# Side-chain changes in a nanobody directed at acyl carrier protein

The serine of the conserved Asp-Ser-Leu motif is where an acyl carrier protein holds its phosphopantetheine arm. The target here is a bacterial acyl carrier protein, and the binder is a nanobody (VHH).

Target sequence: MVQERLERVFQEIFSDHALVVSDTTTADDVPGWDSLAHINLIYALETEFDVRIPDERLASFANVGELRACIEELSGAR

Starting binder sequence: QVQLVESGGGMVQPGGSLRLSCAASGFTISDYDMSWVRRAPGKGPEWVSDINGKGGGTYYADSVKGRFTISRDNAKNTLYLQMNSLKPEDTALYYCVKFEFTRGGITLSWGQGTQVTVSS

Folding the sequences together gives this model.
């Protein structure tokens, strides 16, 4: 499932095995989600799902739900 | 309207130097975290360096520490990346990125990128 794989990537990037994310999770909800973490997260997601997120799609994500939807569209996974 | 225009890229031999510039308009560069991010061929975005807004603290990826220096000129509203001791693995499209973090999420503004090619 995309959500489970996405959550594991978040847990690795933020070094928090107990971290839970949902579609409504924002950067304010995750301690340490700064510019470095965001770029590392994008790299890790592209690697995990074997996709290339276009730069224009990276311009704004309001929450984790938008990021998950983008990954699903690009990868065809659910 | 936010604009970021990178320049200063080019071809250089290993060991060479380049200075990248990012002219910003539509916002005050010192109010935001600004980063240099690069994409090598066939790879995802790699964070290179960051300069904090008003604090001015600078940070670097381990792969570039000691070789690259991020700076800004607030009077010219311009971000810089001085790149020394360049290696073939530094070959990439280099982007200037503005980060805006809000309660509703993250907004990134990207420039068009400037190409750096390091080869003999």
């Amino acid at each position: 499932m995309v959500q489970e794989r996405l959550e594991r990537v978040f847990q690795e990037i933020f070094s928090d095995h107990a971290l839970v994310v949902s579609d409504t999770t924002t950067a304010d909800d995750v301690p340490g989600w700064d510019s470095l973490a965001h770029i590392n997260l994008i790299y890790a997601l592209e690697t995990e799902f074997d996709v290339r997120i276009p730069d224009e799609r990276l311009a704004s994500f309001a929450n984790v739900g938008e990021l998950r939807a983008c990954i699903e569209e690009l990868s065809g996974a659910r | 309207q936010v604009q970021l225009v990178e320049s200063g890229g080019g071809m250089v031999q290993p060991g060479g130097s380049l200075r990248l510039s990012c002219a910003a308009s539509g916002f005050t560069i010192s109010d935001y975290d600004m980063s240099w991010v690069r994409r090598a061929p066939g790879k995802g975005p790699e964070w290179v360096s960051d300069i904090n807004g008003k604090g001015g603290g600078t940070y670097y990826a381990d792969s570039v520490k000691g070789r690259f220096t991020i700076s800004r000129d607030n009077a010219k509203n311009t971000l810089y990346l001085q790149m020394n001791s360049l290696k073939p693995e530094d070959t990439a499209l280099y982007y200037c990125v503005k980060f805006e973090f809000t309660r509703g999420g993250i907004t990134l503004s990207w420039g068009q990128g400037t190409q750096v090619t390091v080869s003999s």

All structures, and all gains and losses in binding, are computed rather than measured. Each design is made from the best design so far and compared with it. Changes are always in the binder, and numbering runs sequentially along each chain, without an antibody scheme.

## CDR1 and the start of CDR3

Together, Asp33→Arg in CDR1 and Phe101→Tyr in CDR3 produce weaker predicted binding. One reverses a charge and the other adds a hydroxyl, but neither this design nor the starting binder can be placed reliably on the target, so contacts offer no explanation. The starting sequence is retained.

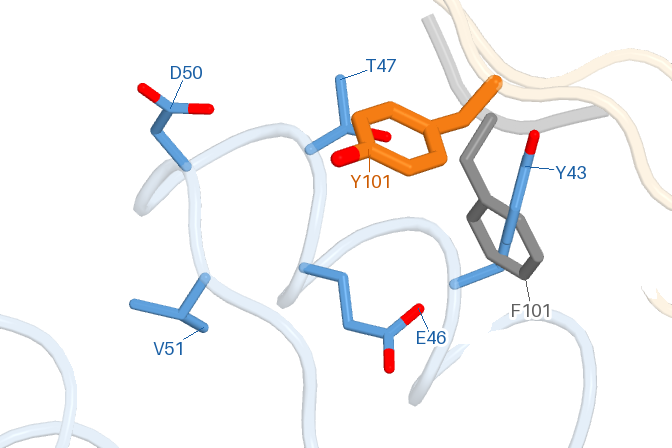
Phe101→Tyr with target Tyr43, Glu46 and Asp50, the old binder laid onto the new pose (old side chain gray, new one orange, target residues blue). The close-ups each come from a single predicted structure, whose polar contacts are dashed; the text follows the consensus of the predictions, so the two can differ.

## CDR3 along target residues 58 to 61

Gly105→Ser with Ile106→Val leaves the binder's modelled hold on the target tighter. A defined pose emerges: Ser105 hydrogen-bonds to the backbone of target Phe61, while Val106 pairs its own backbone with that residue and rests against target His38. Either change could be responsible, and both are carried forward.

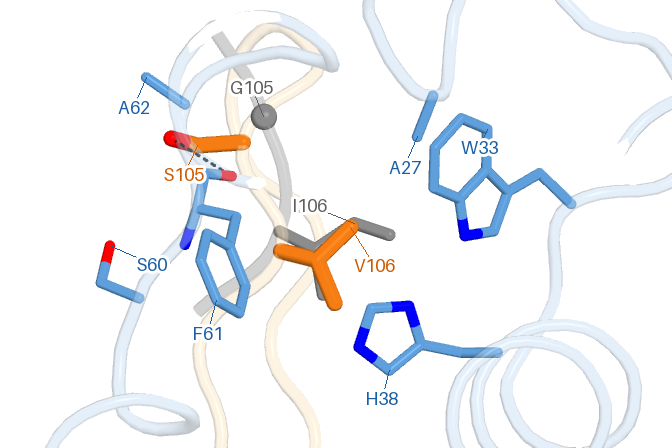
Gly105→Ser and Ile106→Val with target Trp33, His38 and Phe61.

The binder bearing Val106→Trp is predicted to engage the target less tightly than the best design so far. The indole lies against target Trp33 and His38, but the backbone bond to Phe61 is lost. Binder Val37 and Pro45 leave target Ile39, and binder Arg39 switches its salt bridge from target Glu46 to Asp55. The bulky ring appears to shift the whole binder, and Val106 stays.

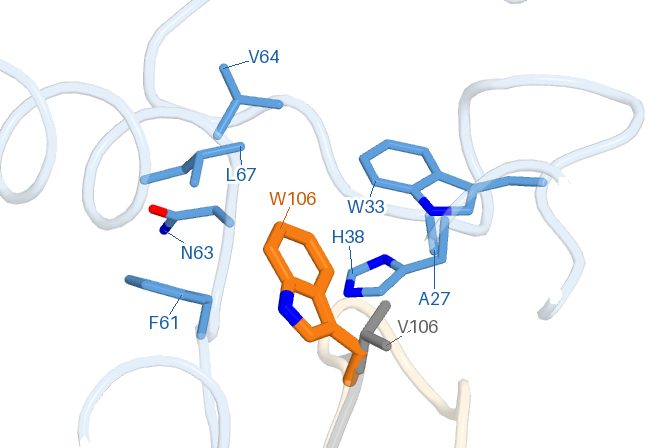
Val106→Trp with target Trp33, His38 and Phe61.

Thr107→Glu with Leu108→Thr greatly improves predicted affinity. Where Thr107 only grazes target Ala59 and Ser60, Glu107 lies against Ser60 and hydrogen-bonds to it. Thr108 trades leucine's contact with target His38 for a hydrogen bond to the backbone of target Leu58, keeping the main-chain pairing with Ala59. Binder Val106 also reaches target Trp33. Polar side chains seem to suit this stretch, and both changes are kept.

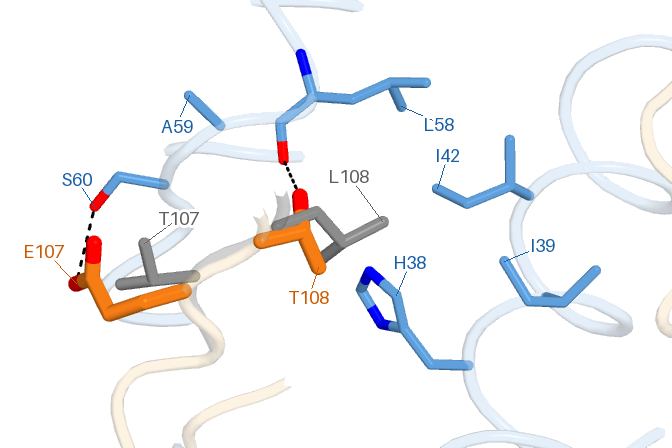
Thr107→Glu and Leu108→Thr with target Leu58, Ala59 and Ser60.

What Val106→His and Thr108→Leu produce is much weaker computed binding. The binder no longer has a dependable pose. Histidine puts a polar ring where valine meets target Trp33 and His38, and leucine lacks a hydroxyl to offer target Leu58. Both may contribute, and neither is adopted.

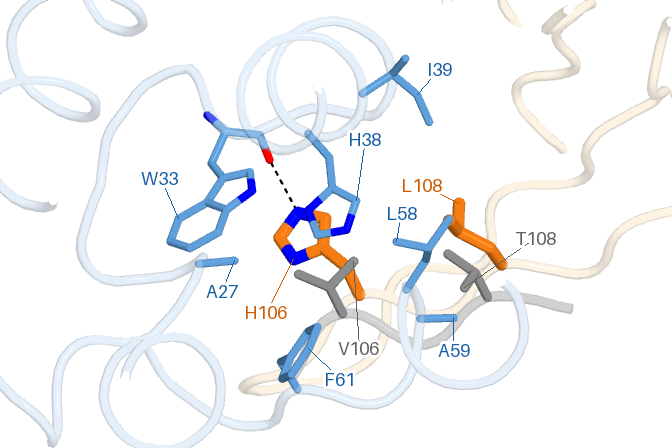
Val106→His and Thr108→Leu with target Trp33, His38 and Leu58.

Glu107→Ala leaves the predicted hold looser. Alanine only brushes target Ala59 and Ser60, without glutamate's hydrogen bond, and binder Val106 loses touch with target Trp33. This single change supports a contribution from Glu107 itself, which is retained.

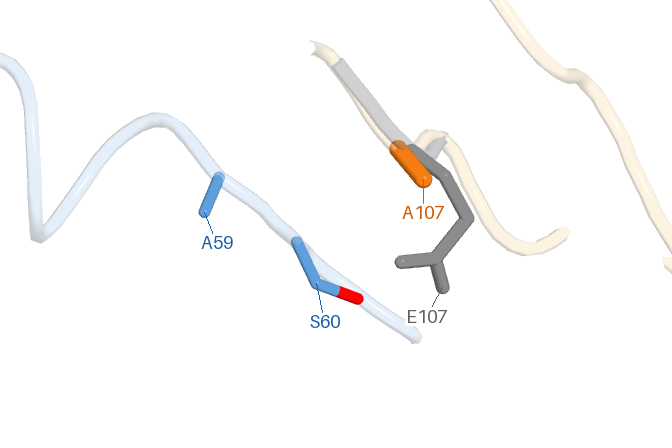
Glu107→Ala with target Ala59 and Ser60.

## The CDRs around target Ser35 and His38

With Phe99→Trp in CDR3, the binder is expected to engage the target more tightly. Both rings sit against target Ser35, His38 and Ile39, and the larger indole may cover this helical surface more fully. In the binder framework, Arg39 gains a hydrogen bond to the backbone of target Ile53, and Tyr95 gains one to target Asp55. Trp99 is carried forward.

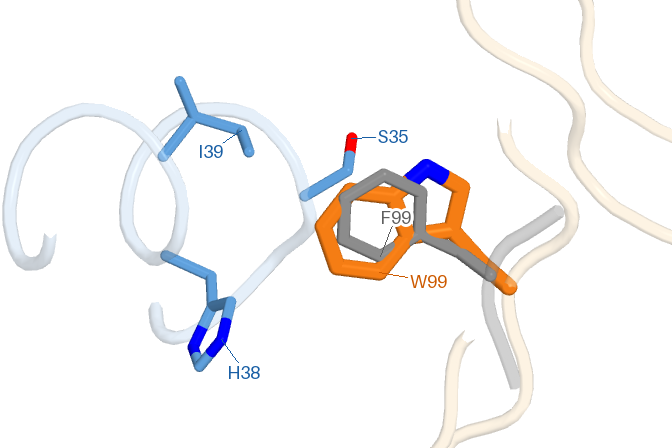
Phe99→Trp with target Ser35, His38 and Ile39.

Val106→Ser sharply weakens predicted affinity. No reliable placement remains. A small polar side chain probably cannot replace valine's nonpolar contact with the rings of target Trp33 and His38, and valine is kept.

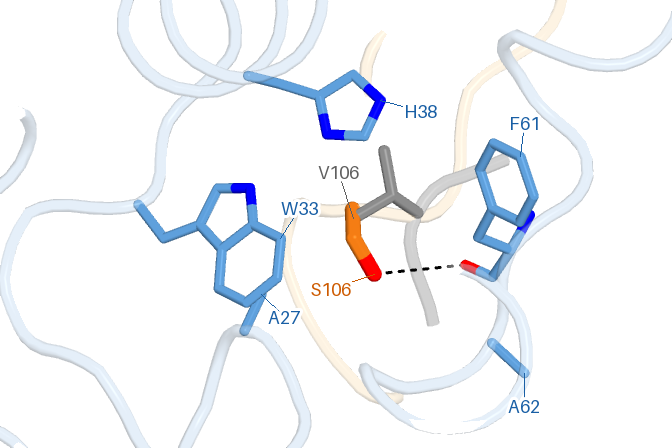
Val106→Ser with target Trp33, His38 and Phe61.

Asp50→Thr in CDR2 and Gly104→Val in CDR3 produce far weaker modelled binding. Beforehand, binder Asp50 hydrogen-bonds to target Ser35, and the Gly104 backbone bonds to target Ala27 and Asp28; afterwards, the pose is uncertain. Losing the carboxylate or restricting the loop with a branched residue could each explain this. Both changes are dropped.

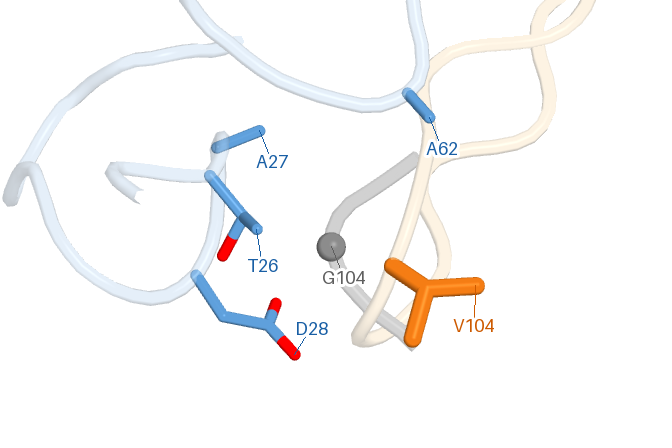
Gly104→Val with target Thr26, Ala27 and Asp28.

Asp33→Glu makes the computed hold on the target tighter. Aspartate has no lasting target contact, whereas glutamate, one methylene longer, hydrogen-bonds to target Ser35. Binder Trp47 also gains a bond to that serine, although binder Arg39 loses its bond to target Ile53. The extra reach is the likely benefit, and Glu33 joins the best design so far.

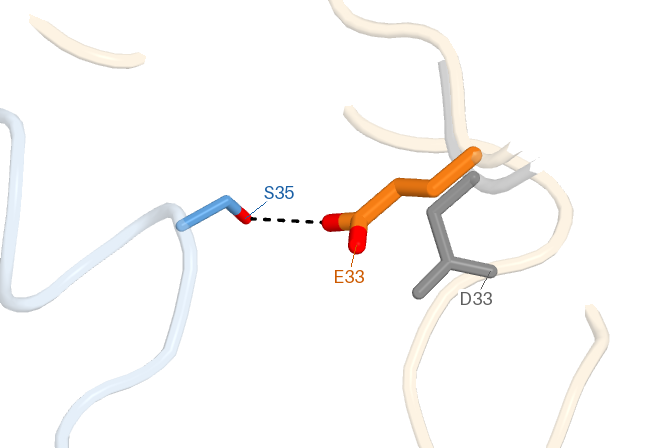
Asp33→Glu with target Ser35.

## The CDR3 tip and target residues 26 to 34

The binder carrying Phe101→Leu is predicted to engage the target much less tightly. Phenylalanine lies against target Trp33 and Asp34, while leucine meets Asp34 and Ser35. The hydrogen bonds from binder Trp47 to target Ser35 and from binder Ser105 to target Phe61 disappear. Contact between the aromatic rings may help seat the loop, and Phe101 stays.

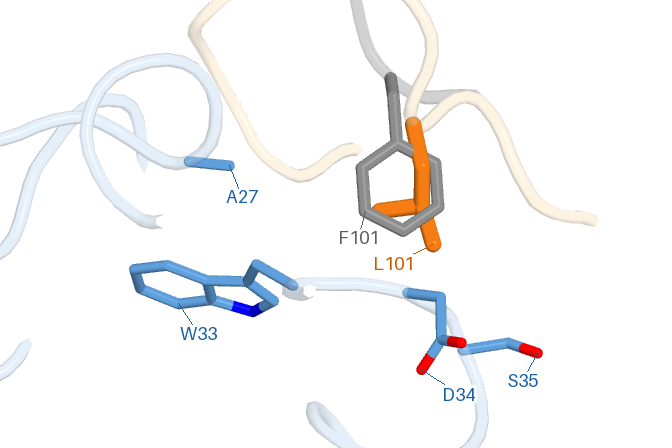
Phe101→Leu with target Trp33, Asp34 and Ser35.

Gly104→Tyr with Ser105→Phe greatly lowers expected affinity. Tyr104 keeps the backbone pairing with target Ala27 but bonds to Thr26 instead of Asp28. Phe105 spreads over target Thr26, Trp33 and Phe61 through Asn63. However, binder positions 105 and 106 lose their hydrogen bonds to target Phe61, and Glu107 leaves target Ser60. The added packing apparently cannot compensate, and the pair is discarded.

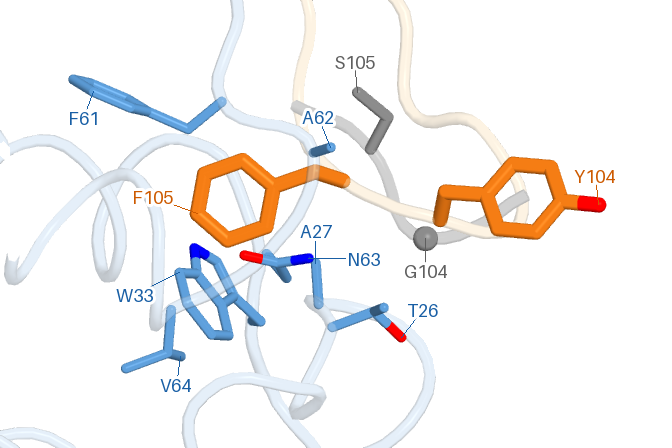
Gly104→Tyr and Ser105→Phe with target Thr26, Trp33 and Phe61.

What Phe101→Leu and Gly104→Leu produce is much weaker predicted binding. Leu101 touches target Asp34 but not Trp33, and Leu104 merely skims target Thr26 and Ala62, without glycine's backbone bonds. Because Leu101 is already costly alone, the share of Leu104 is unclear. Neither is kept.

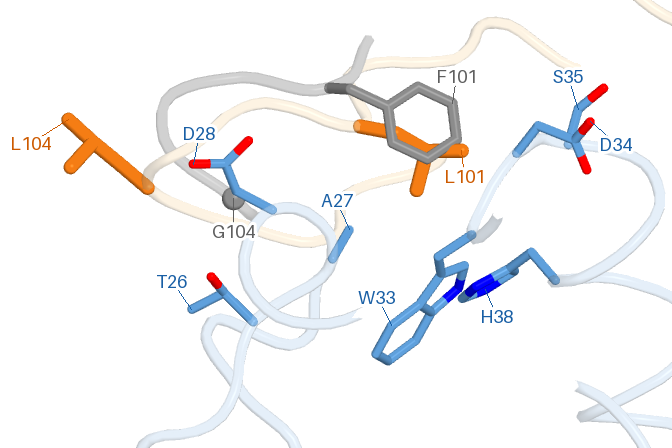
Phe101→Leu and Gly104→Leu with target Ala27, Asp28, Trp33 and Asp34.

## The His38 face of the target and its flanking loops

Trp99→Leu leaves the modelled hold far looser. Without the indole against target Ser35, His38 and Ile39, the binder has no well-defined position. The order of tryptophan, then phenylalanine, then leucine suggests that this surface favors a broad aromatic face. Trp99 remains.

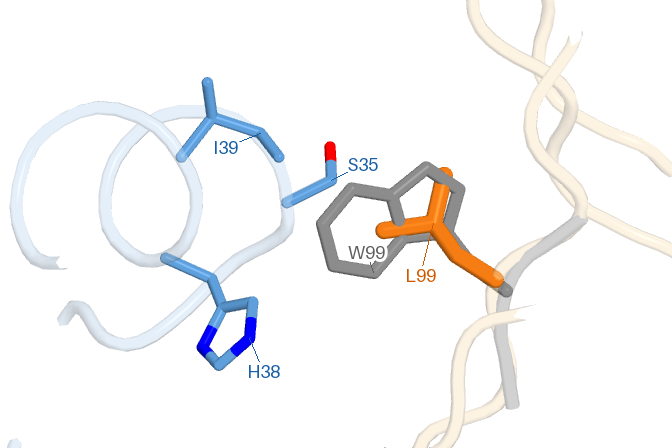
Trp99→Leu with target Ser35, His38 and Ile39.

The binder bearing Glu33→Asp and Val106→Ile is computed to engage the target far less tightly. Ile106 keeps valine's contacts and also meets target Ala27 and Trp33, but binder Phe101 parts from that tryptophan. Binder position 33 and Trp47 both lose their bonds to target Ser35. Undoing the earlier gain at position 33 probably explains some of the loss, and isoleucine may add crowding. Both changes are set aside.

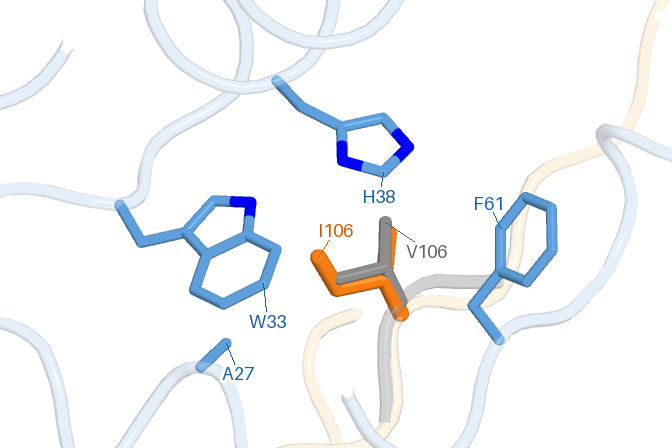
Val106→Ile with target Ala27, Trp33 and His38.

Phe101→His with Ser105→Ile strongly reduces predicted affinity. His101 makes no persistent contact in place of those with target Trp33 and Asp34. Ile105 exchanges the hydrogen bond to target Phe61 for contact with Ala62, and binder Glu107 detaches from target Ser60. The two effects cannot be separated, and neither change is retained.

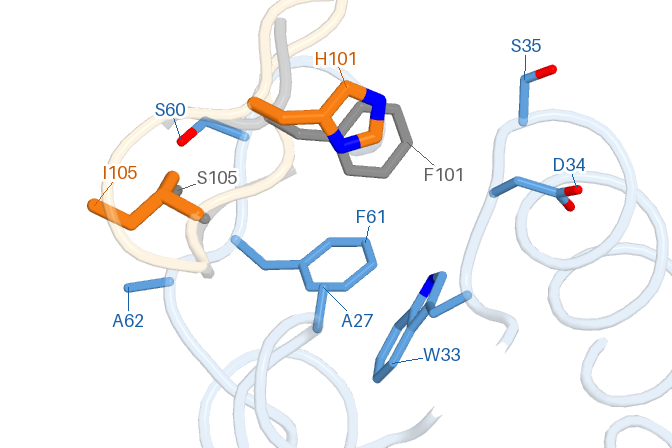
Phe101→His and Ser105→Ile with target Trp33, Asp34, Phe61 and Ala62.

Thr108→Phe produces much weaker computed binding. The ring lies against target His38 and Leu58, and the backbone pairing with Ala59 survives, but the hydrogen bond to Leu58 does not. Binder Phe101 also leaves target Trp33, and binder Trp110 shifts from target Ile39 to Asp55. A small hydroxyl-bearing residue seems to fit better here, and Thr108 stays.

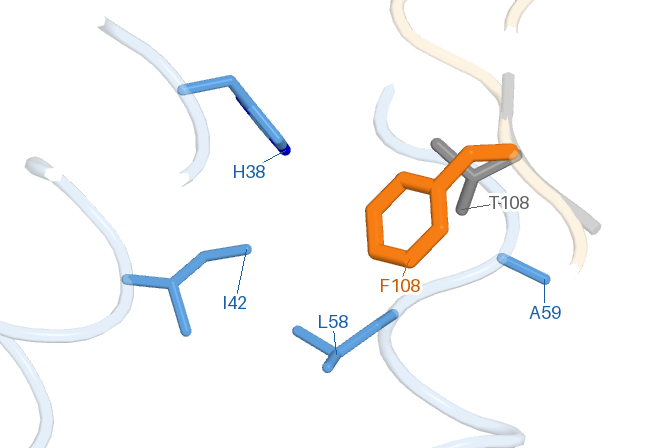
Thr108→Phe with target His38, Leu58 and Ala59.

## The whole interface

The best design overall is the one that introduces Asp33→Glu, and it also carries Phe99→Trp, Gly105→Ser, Ile106→Val, Thr107→Glu and Leu108→Thr. Its interface is modelled with confidence, and its predicted binding is far stronger than that of the starting binder.

Final binder sequence: QVQLVESGGGMVQPGGSLRLSCAASGFTISDYEMSWVRRAPGKGPEWVSDINGKGGGTYYADSVKGRFTISRDNAKNTLYLQMNSLKPEDTALYYCVKWEFTRGSVETSWGQGTQVTVSS

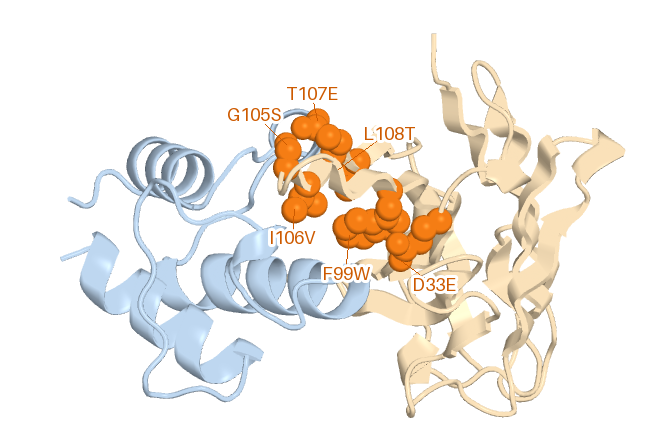
The final complex, with the target pale blue, the binder pale orange and side chains that differ from the start as orange spheres.

The predictions favor a binder that covers the target helix bearing Ser35, His38 and Ile39 while hydrogen-bonding to the neighboring backbone. On the helix, they favor a large aromatic at binder position 99, with binder Glu33, Trp47 and Asp50 as polar partners for target Ser35. In the framework, Val37, Pro45, Trp47 and Trp110 surround target Ile39, and Arg39 forms a salt bridge with target Glu46.

Along CDR3, the preferred pattern is phenylalanine at 101 against target Trp33, a compact nonpolar valine at 106, and hydrogen-bonding Ser105, Glu107 and Thr108 along target residues 58 to 61. Glycine also appears preferable at 104, although positions 104 and 105 are never changed alone. The predictions disfavor leucine at 99 or 101, a small polar or very large residue at 106, and added bulk that gains packing at the expense of the loop's hydrogen bonds.